Scientist: The target is the BppU N-terminal domain-containing protein from Streptosporangiaceae.

Target sequence: MAGIYRLKIDQGSTVKRALRWLRNGVPVDLTGAKARMEIRTSAGGTLLHRLDTINGGLVLGGTDGTIQILIPAAASTAWGTLQGVYDLEVIFPDETVTRLIQGTVAISAEVTTGE

Starting minibinder: DDKDYISNIHPDENKEEAEKEAKKVIEKIKKGEEPSEEEYYGLSYYVNIKEYEKFKKETGSKNPIVFIIDKETIKDILKL

Here is the predicted structure of the unmutated complex.
């Protein structure tokens, strides 16, 4: 079962989050892996945004076992004040798929609007 | 079954409480008692606090920073 991680985003801010995956005392080797993260209105609902290792929204750290989550400010501005759900999956070179984390996404509205 | 424990950290939040609670669970483990899943979650949170500043510098990440770790890794980091 995937772990639960609640993602909070300030609208209009660049989001840079990092996580590290450790197993048996060592970082999990992510070399050659792919990752994807979809944000939806609900489980099975409308896709709001996708991050992956191809579009640069997810960056894997190889032998360091790290995953960076990068969301441009423009993306969250377009969403408005959303509540959503997400999961993050890692796809290893042998095609094993691991759902690493899942949870909610909460987006706080910008106080300062663009005039 | 092996389970990865995940916690999120907000800077300057609950550090002293997390340490106090973690020490209770550490003593439980030292006595040979098996912690609950919630207690392992609390230990993962404590581990994350201990590594937080290093990881923040290393990655440039903003909070929360998340470690995904199994029971054996928790014990290894805490030298249990």
């Amino acid at each position: 079962m995937a772990g639960i991680y609640r993602l909070k985003i300030d609208q209009g801010s660049t989001v840079k989050r990092a996580l590290r995956w450790l197993r048996n005392g060592v970082p999990v080797d992510l070399t050659g892996a792919k990752a994807r993260m979809e944000i939806r209105t609900s489980a099975g609902g409308t896709l709001l945004h996708r991050l992956d290792t191809i579009n640069g929204g997810l960056v894997l750290g190889g032998t360091d076992g790290t995953i960076q989550i990068l969301i441009p400010a423009a993306a969250s501005t377009a969403w408005g004040t959303l509540q959503g759900v997400y999961d993050l999956e890692v796809i290893f070179p042998d095609e094993t798929v691991t759902r690493l984390i899942q949870g909610t996404v909460a987006i706080s509205a910008e106080v300062t609007t663009g005039e | 079954d092996d389970k990865d424990y995940i916690s999120n950290i907000h800077p300057d939040e609950n550090k002293e409480e997390a340490e106090k609670e973690a020490k209770k669970v550490i003593e439980k483990i030292k006595k040979g008692e098996e912690p609950s899943e919630e207690e392992y979650y609390g230990l993962s949170y404590y581990v994350n606090i201990k590594e937080y500043e290093k990881f923040k510098k290393e990655t440039g990440s903003k909070n929360p920073i998340v470690f995904i770790i199994d029971k054996e890794t928790i014990k290894d980091i805490l030298k249990l």

Colleague: All structures and binding effects here are computational predictions, not experimental measurements.

Scientist: What does I69K/T73S do to the starting binder, our template?

Colleague: Predicted binding is greatly reduced. Both binder positions lie against target L22. K69 still reaches it, but brings a charge to a hydrophobic side chain. S73 keeps threonine's hydrogen bonds to the backbone of target N24 and G25 but, lacking the methyl group, stops packing against L22 and G25.

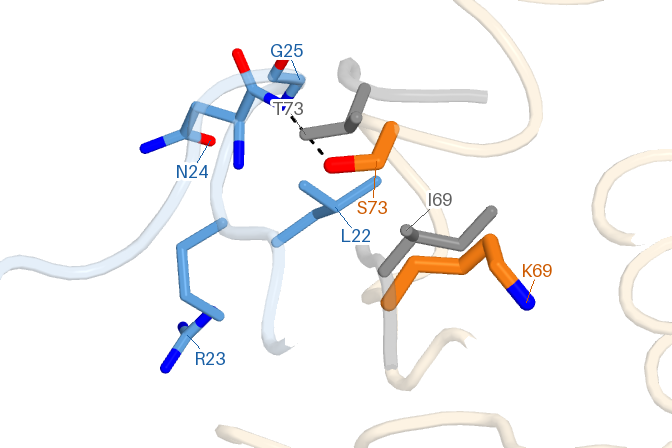
I69K/T73S beside target L22 to G25, with old side chains gray, new ones orange and target residues blue. Throughout, dashed lines are the polar contacts of just the one model drawn; the text goes by what most predictions agree on, which may be fewer bonds.

Scientist: And I69S/T73S?

Colleague: This is also a much poorer predicted binder. S69 hydrogen-bonds to target W21 and R23, but neither serine covers L22, and binder I68 loses target I101. The new polar contacts apparently cannot replace that hydrophobic packing.

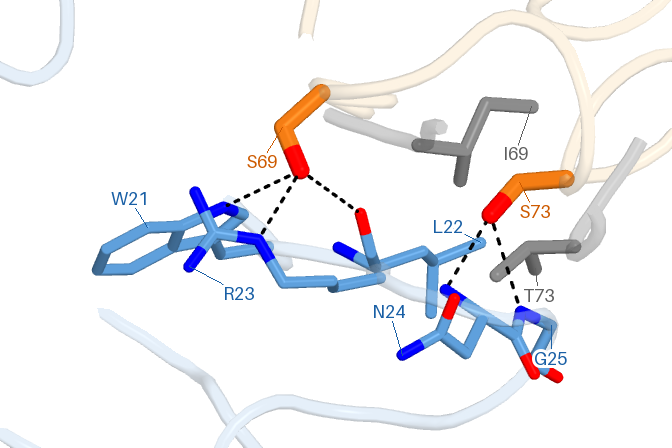
I69S/T73S with target W21 to G25.

Scientist: What about P64E/T73L?

Colleague: It is predicted to diminish binding sharply. The binder shifts, and E64 only grazes target A18. L73 still contacts target L22, but has no hydroxyl and loses the hydrogen bonds to N24 and G25.

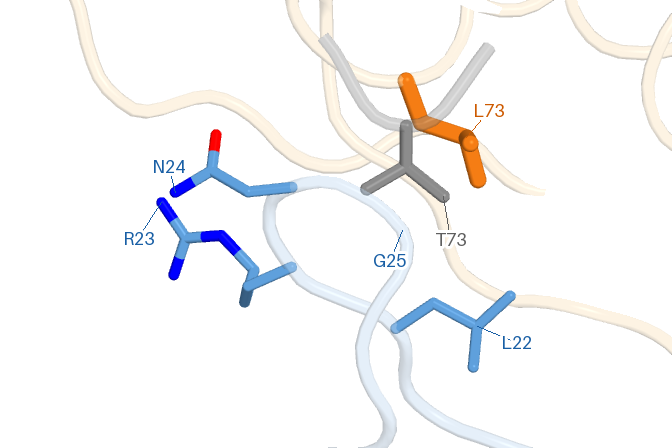
T73L with target L22 to G25.

Scientist: How does K62Y/D70T fare?

Colleague: Predicted binding is far weaker, with no reliable pose. In the template, binder K62 has no lasting target contact, while D70 rests against target R23 and hydrogen-bonds to the N24 backbone. Losing aspartate beside that arginine may be the cost.

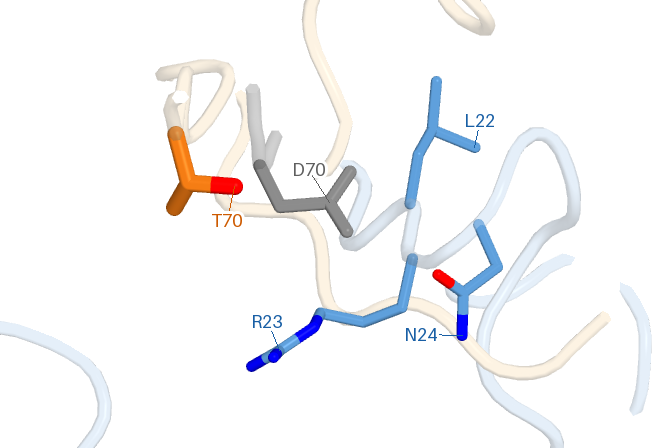
D70T overlaid on the template's pose, with target L22, R23 and N24.

Scientist: And I6P/K62G?

Colleague: Predicted binding drops steeply, and the binder's placement becomes uncertain. Binder I6 sits in the first strand against target G3 and Y5. Proline lacks a backbone NH and could disrupt that strand, while glycine could loosen the loop at 62.

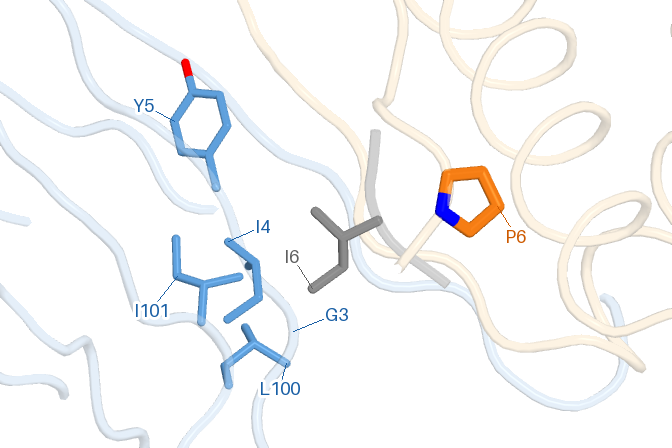
I6P overlaid on the template's pose, with target G3, I4 and Y5.

Scientist: What happens with K62S/T73S?

Colleague: It is a poorer predicted binder. Position 62 stays clear of the target, and S73 retains only the hydrogen bond to target G25. The loss is smaller than when T73S accompanies a mutation of I69, which suggests that isoleucine matters too.

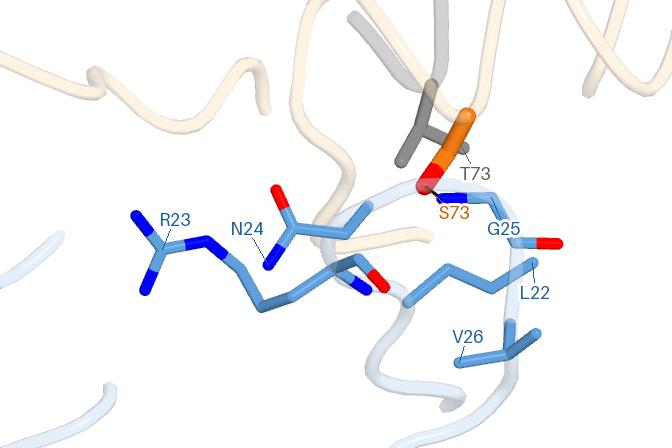
T73S with target L22 to V26.

Scientist: And N63Q/T73K?

Colleague: Predicted binding is strongly reduced. The pose moves, with binder Q63 brushing target A18 and Q68. The long K73 lies against target N24, without threonine's hydrogen bonds or its contact with L22.

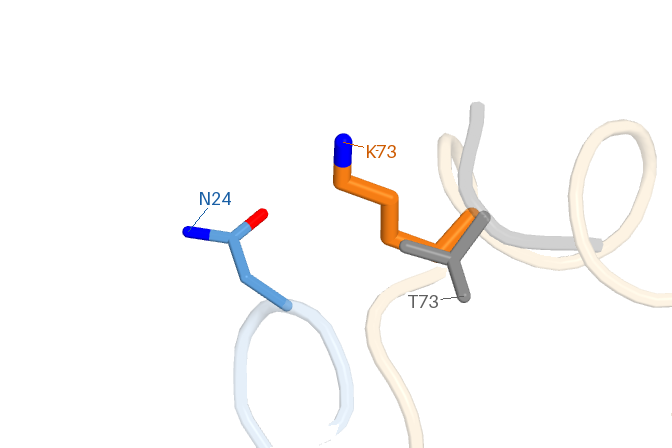
T73K beside target N24, with the old binder overlaid on the new pose.

Scientist: What does I68M/D70Y do?

Colleague: It gives a far poorer predicted binder that cannot be placed confidently. Binder I68 pairs its backbone with target R20 and L22, and its side chain nestles among L19, W21, L100 and I101. Flexible methionine may fit less well there, but the D70 contacts are at stake too.

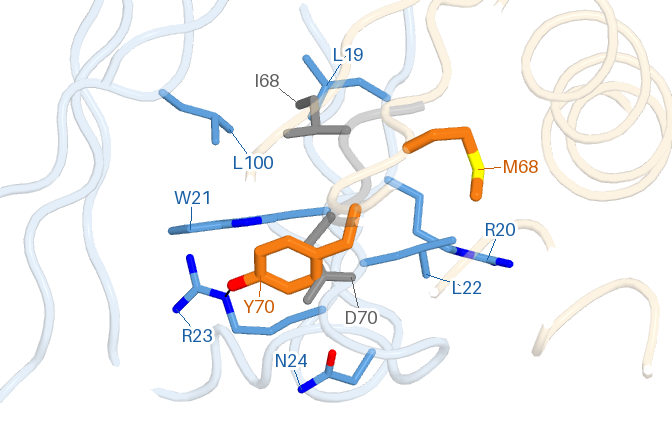
I68M/D70Y with target L19 to N24 and L100.

Scientist: How about I6V/N63E?

Colleague: Predicted binding is improved, and this variant becomes the template. V6 keeps isoleucine's contacts with target G3 and Y5, and its branched side chain likewise suits a strand. E63 just reaches target K16, perhaps adding some charge attraction. Either mutation could be responsible.

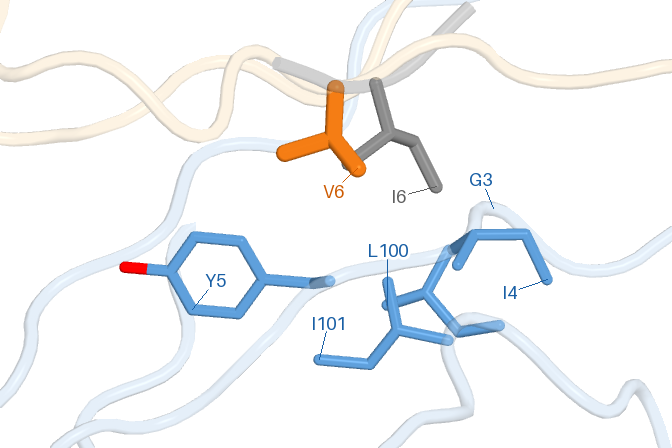
I6V with target G3, I4 and Y5.

Scientist: And I68F/D70E?

Colleague: The pair is predicted to diminish binding greatly, leaving no dependable pose. Phenylalanine may be too bulky for the hydrophobic site that binder I68 fills. In this template D70 also forms a salt bridge with target R23; glutamate keeps the charge but lengthens the reach.

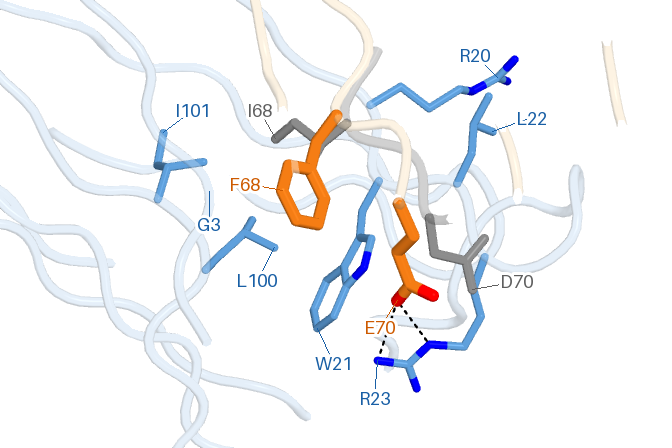
I68F/D70E with target R20 to R23, L100 and I101.

Scientist: What comes of D4N/F55W/V66I?

Colleague: It is a better predicted binder and takes over as the template. N4 trades a salt bridge with target R23 for hydrogen bonds to the backbone of M1 and L100. In the second helix, W55 lies against target R20, which phenylalanine only grazed. I66 keeps its backbone pairing with target A18 and R20 and its contact with Y5, though not L19. The credit cannot be divided among the three.

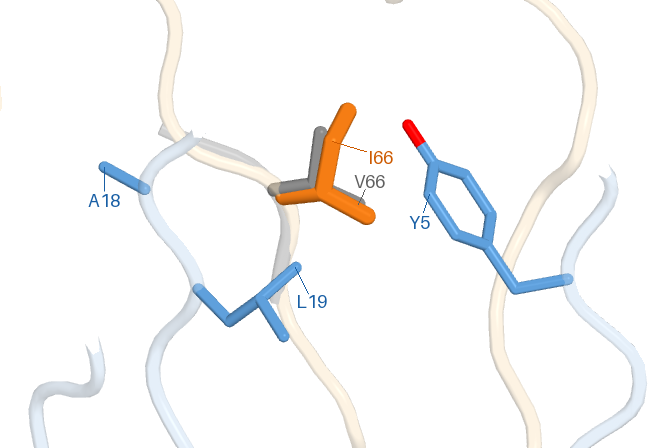
V66I with target Y5, A18 and L19.

Scientist: And I65V/I66A/T73E?

Colleague: Predicted binding is much reduced. The smaller strand residues lose packing: V65 with target R20, and A66 with Y5, although its backbone stays paired. E73 contacts target R23 and still bonds to N24, but releases L22 and G25. Backbone pairing alone seems insufficient.

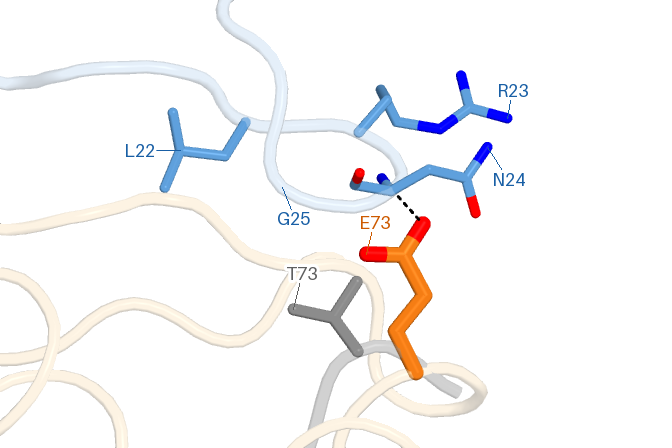
T73E beside target L22 to G25, with the old binder overlaid on the new pose.

Scientist: What about P64S/I68S/T73I?

Colleague: This is a far poorer predicted binder, with no trustworthy pose. Binder P64 hardly meets the target, so the likelier costs are a small, polar serine in the hydrophobic site of I68 and the missing hydroxyl at 73.

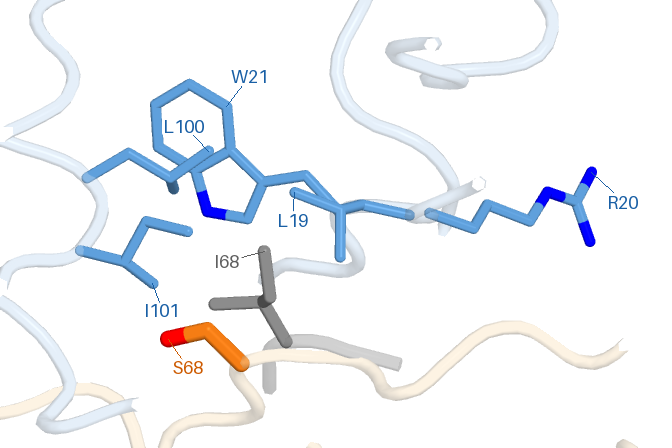
I68S overlaid on the template's pose, with target L19, W21, L100 and I101.

Scientist: And V6Y/T73Y?

Colleague: Predicted binding falls sharply. Y6 adds contact with target I101 and hydrogen bonds to the backbone of G3, I4, Y5 and Q102. However, binder D2 and N4 lose their backbone bonds to target M1, and N8 its bond to I4. Y73 gives up target L22 and threonine's hydrogen bonds. The rings may displace more than they add.

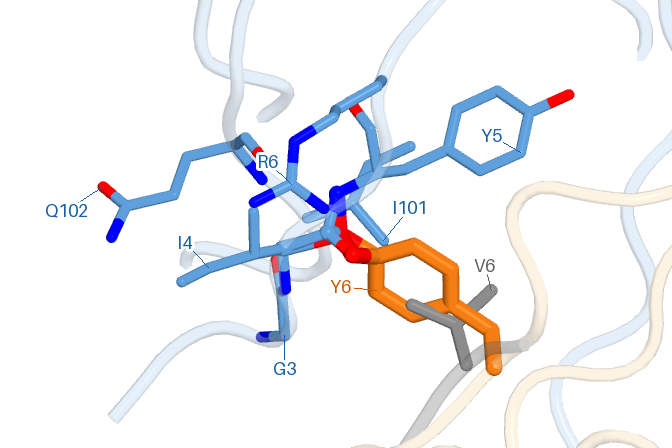
V6Y with target G3, I4, Y5, I101 and Q102.

Scientist: How does V6T/E72V compare?

Colleague: Predicted binding is greatly reduced, and the pose is unresolved. Threonine has valine's shape but brings a hydroxyl to the surface that meets target G3, I4 and Y5. Binder E72 lies against target N24 from the third helix, where valine is less favorable for the fold. Either might hurt.

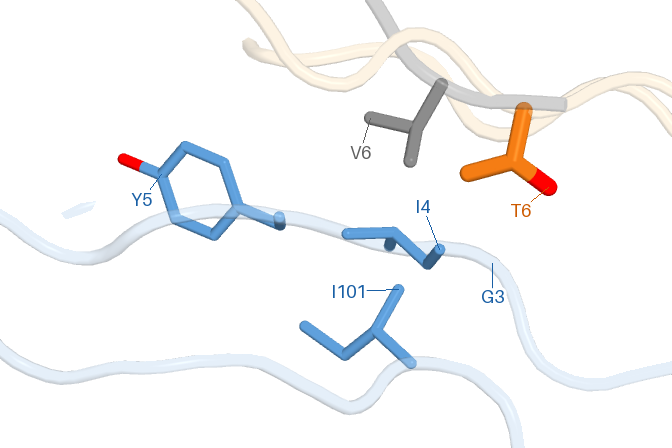
V6T with target G3, I4, Y5 and I101.

Scientist: And N48S/E72Q?

Colleague: These mutations are predicted to boost binding, and both join the template. Position 48 has no lasting target contact, and Q72 meets target N24 as glutamate did, so their own contacts don't explain the gain. Elsewhere, binder W55 gains target D64 and N8 switches its hydrogen bond from I4 to Y5, while D2 loses its salt bridge with target R23.

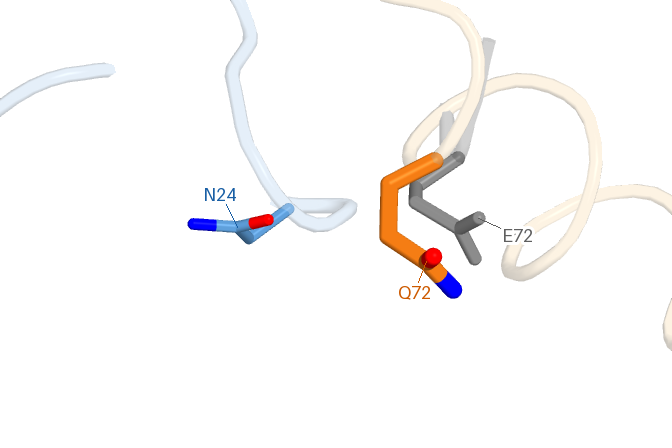
E72Q with target N24.

Scientist: What does V6L/I66L/D70V do?

Colleague: It makes a much poorer predicted binder. Both leucines keep their predecessors' contacts, though leucine is generally less suited to strands. V70 swaps the hydrogen bond to target N24 for backbone pairing with L22, and offers R23 no charge. Binder N4 also loses hydrogen bonds to target M1 and L100, as does N8 to Y5.

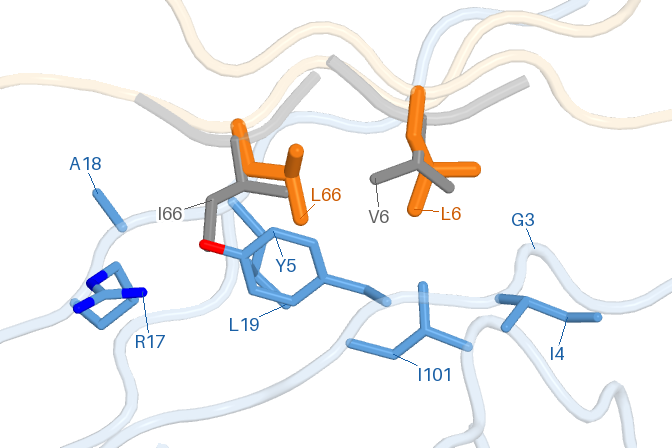
V6L/I66L with target G3, Y5, A18 and L19.

Scientist: And N4W/D70W/T73V?

Colleague: Predicted binding is far lower. W4 lies against target A2, W21 and R23 but forfeits the bonds to M1 and L100. W70 only skims target L22 to N24, and V73 contacts N24 without hydrogen bonding. Hydrophobic side chains seem poor substitutes for these polar anchors.

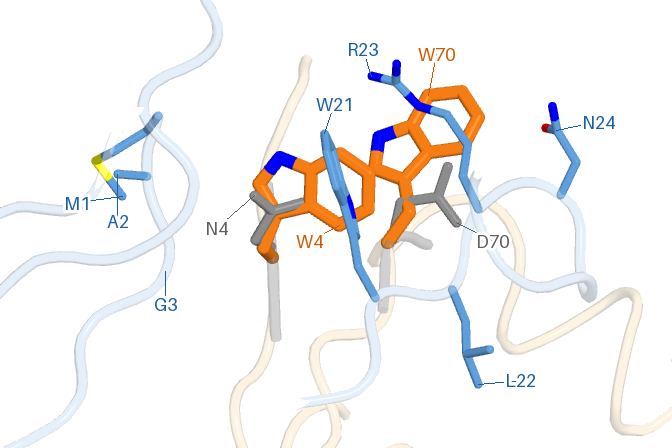
N4W/D70W with target M1, A2 and W21 to N24.

Scientist: Which design is best overall?

Colleague: The template carrying D4N/I6V/N48S/F55W/N63E/V66I/E72Q is a far better predicted binder than the start, with a confidently modelled interface.

Final sequence: DDKNYVSNIHPDENKEEAEKEAKKVIEKIKKGEEPSEEEYYGLSYYVSIKEYEKWKKETGSKEPIIFIIDKQTIKDILKL

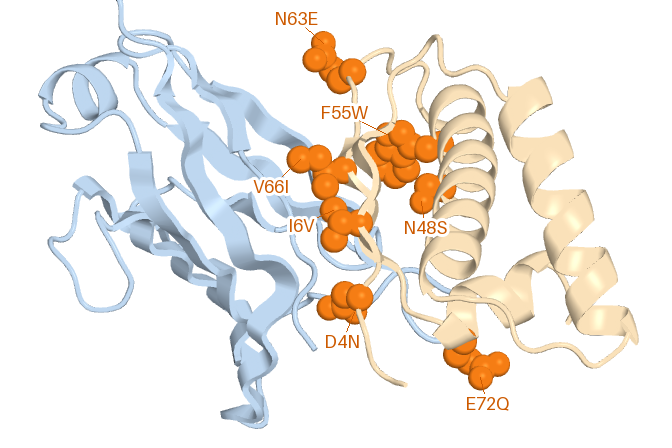
The final complex, with the target pale blue, the binder pale orange and side chains changed from the start as orange spheres.

Scientist: So what does this target want from a binder?

Colleague: The predictions favor a binder strand paired with target A18, R20 and L22 and lined with hydrophobic side chains. Binder I66 meets target Y5 and L19, I68 fits among L19, W21, L100 and I101, and I65, F67 and I69 cover R20 and L22. Just beyond, they favor short polar residues: D70 beside target R23 and bonded to N24, and T73, whose hydroxyl and methyl suit the N24 and G25 backbone and L22 respectively.

Around that core, the best design has a compact valine at 6 against target G3 and Y5, asparagine at 4 bonding to M1 and L100, tryptophan at 55 over R20, and glutamine at 72 beside N24. Mutations always come in groups, so single-position preferences remain inferences. Still, the predictions argue against replacing binder I68, D70 or T73, making 69 polar, trimming the paired strand's side chains, or putting proline, polar or bulkier residues at 6.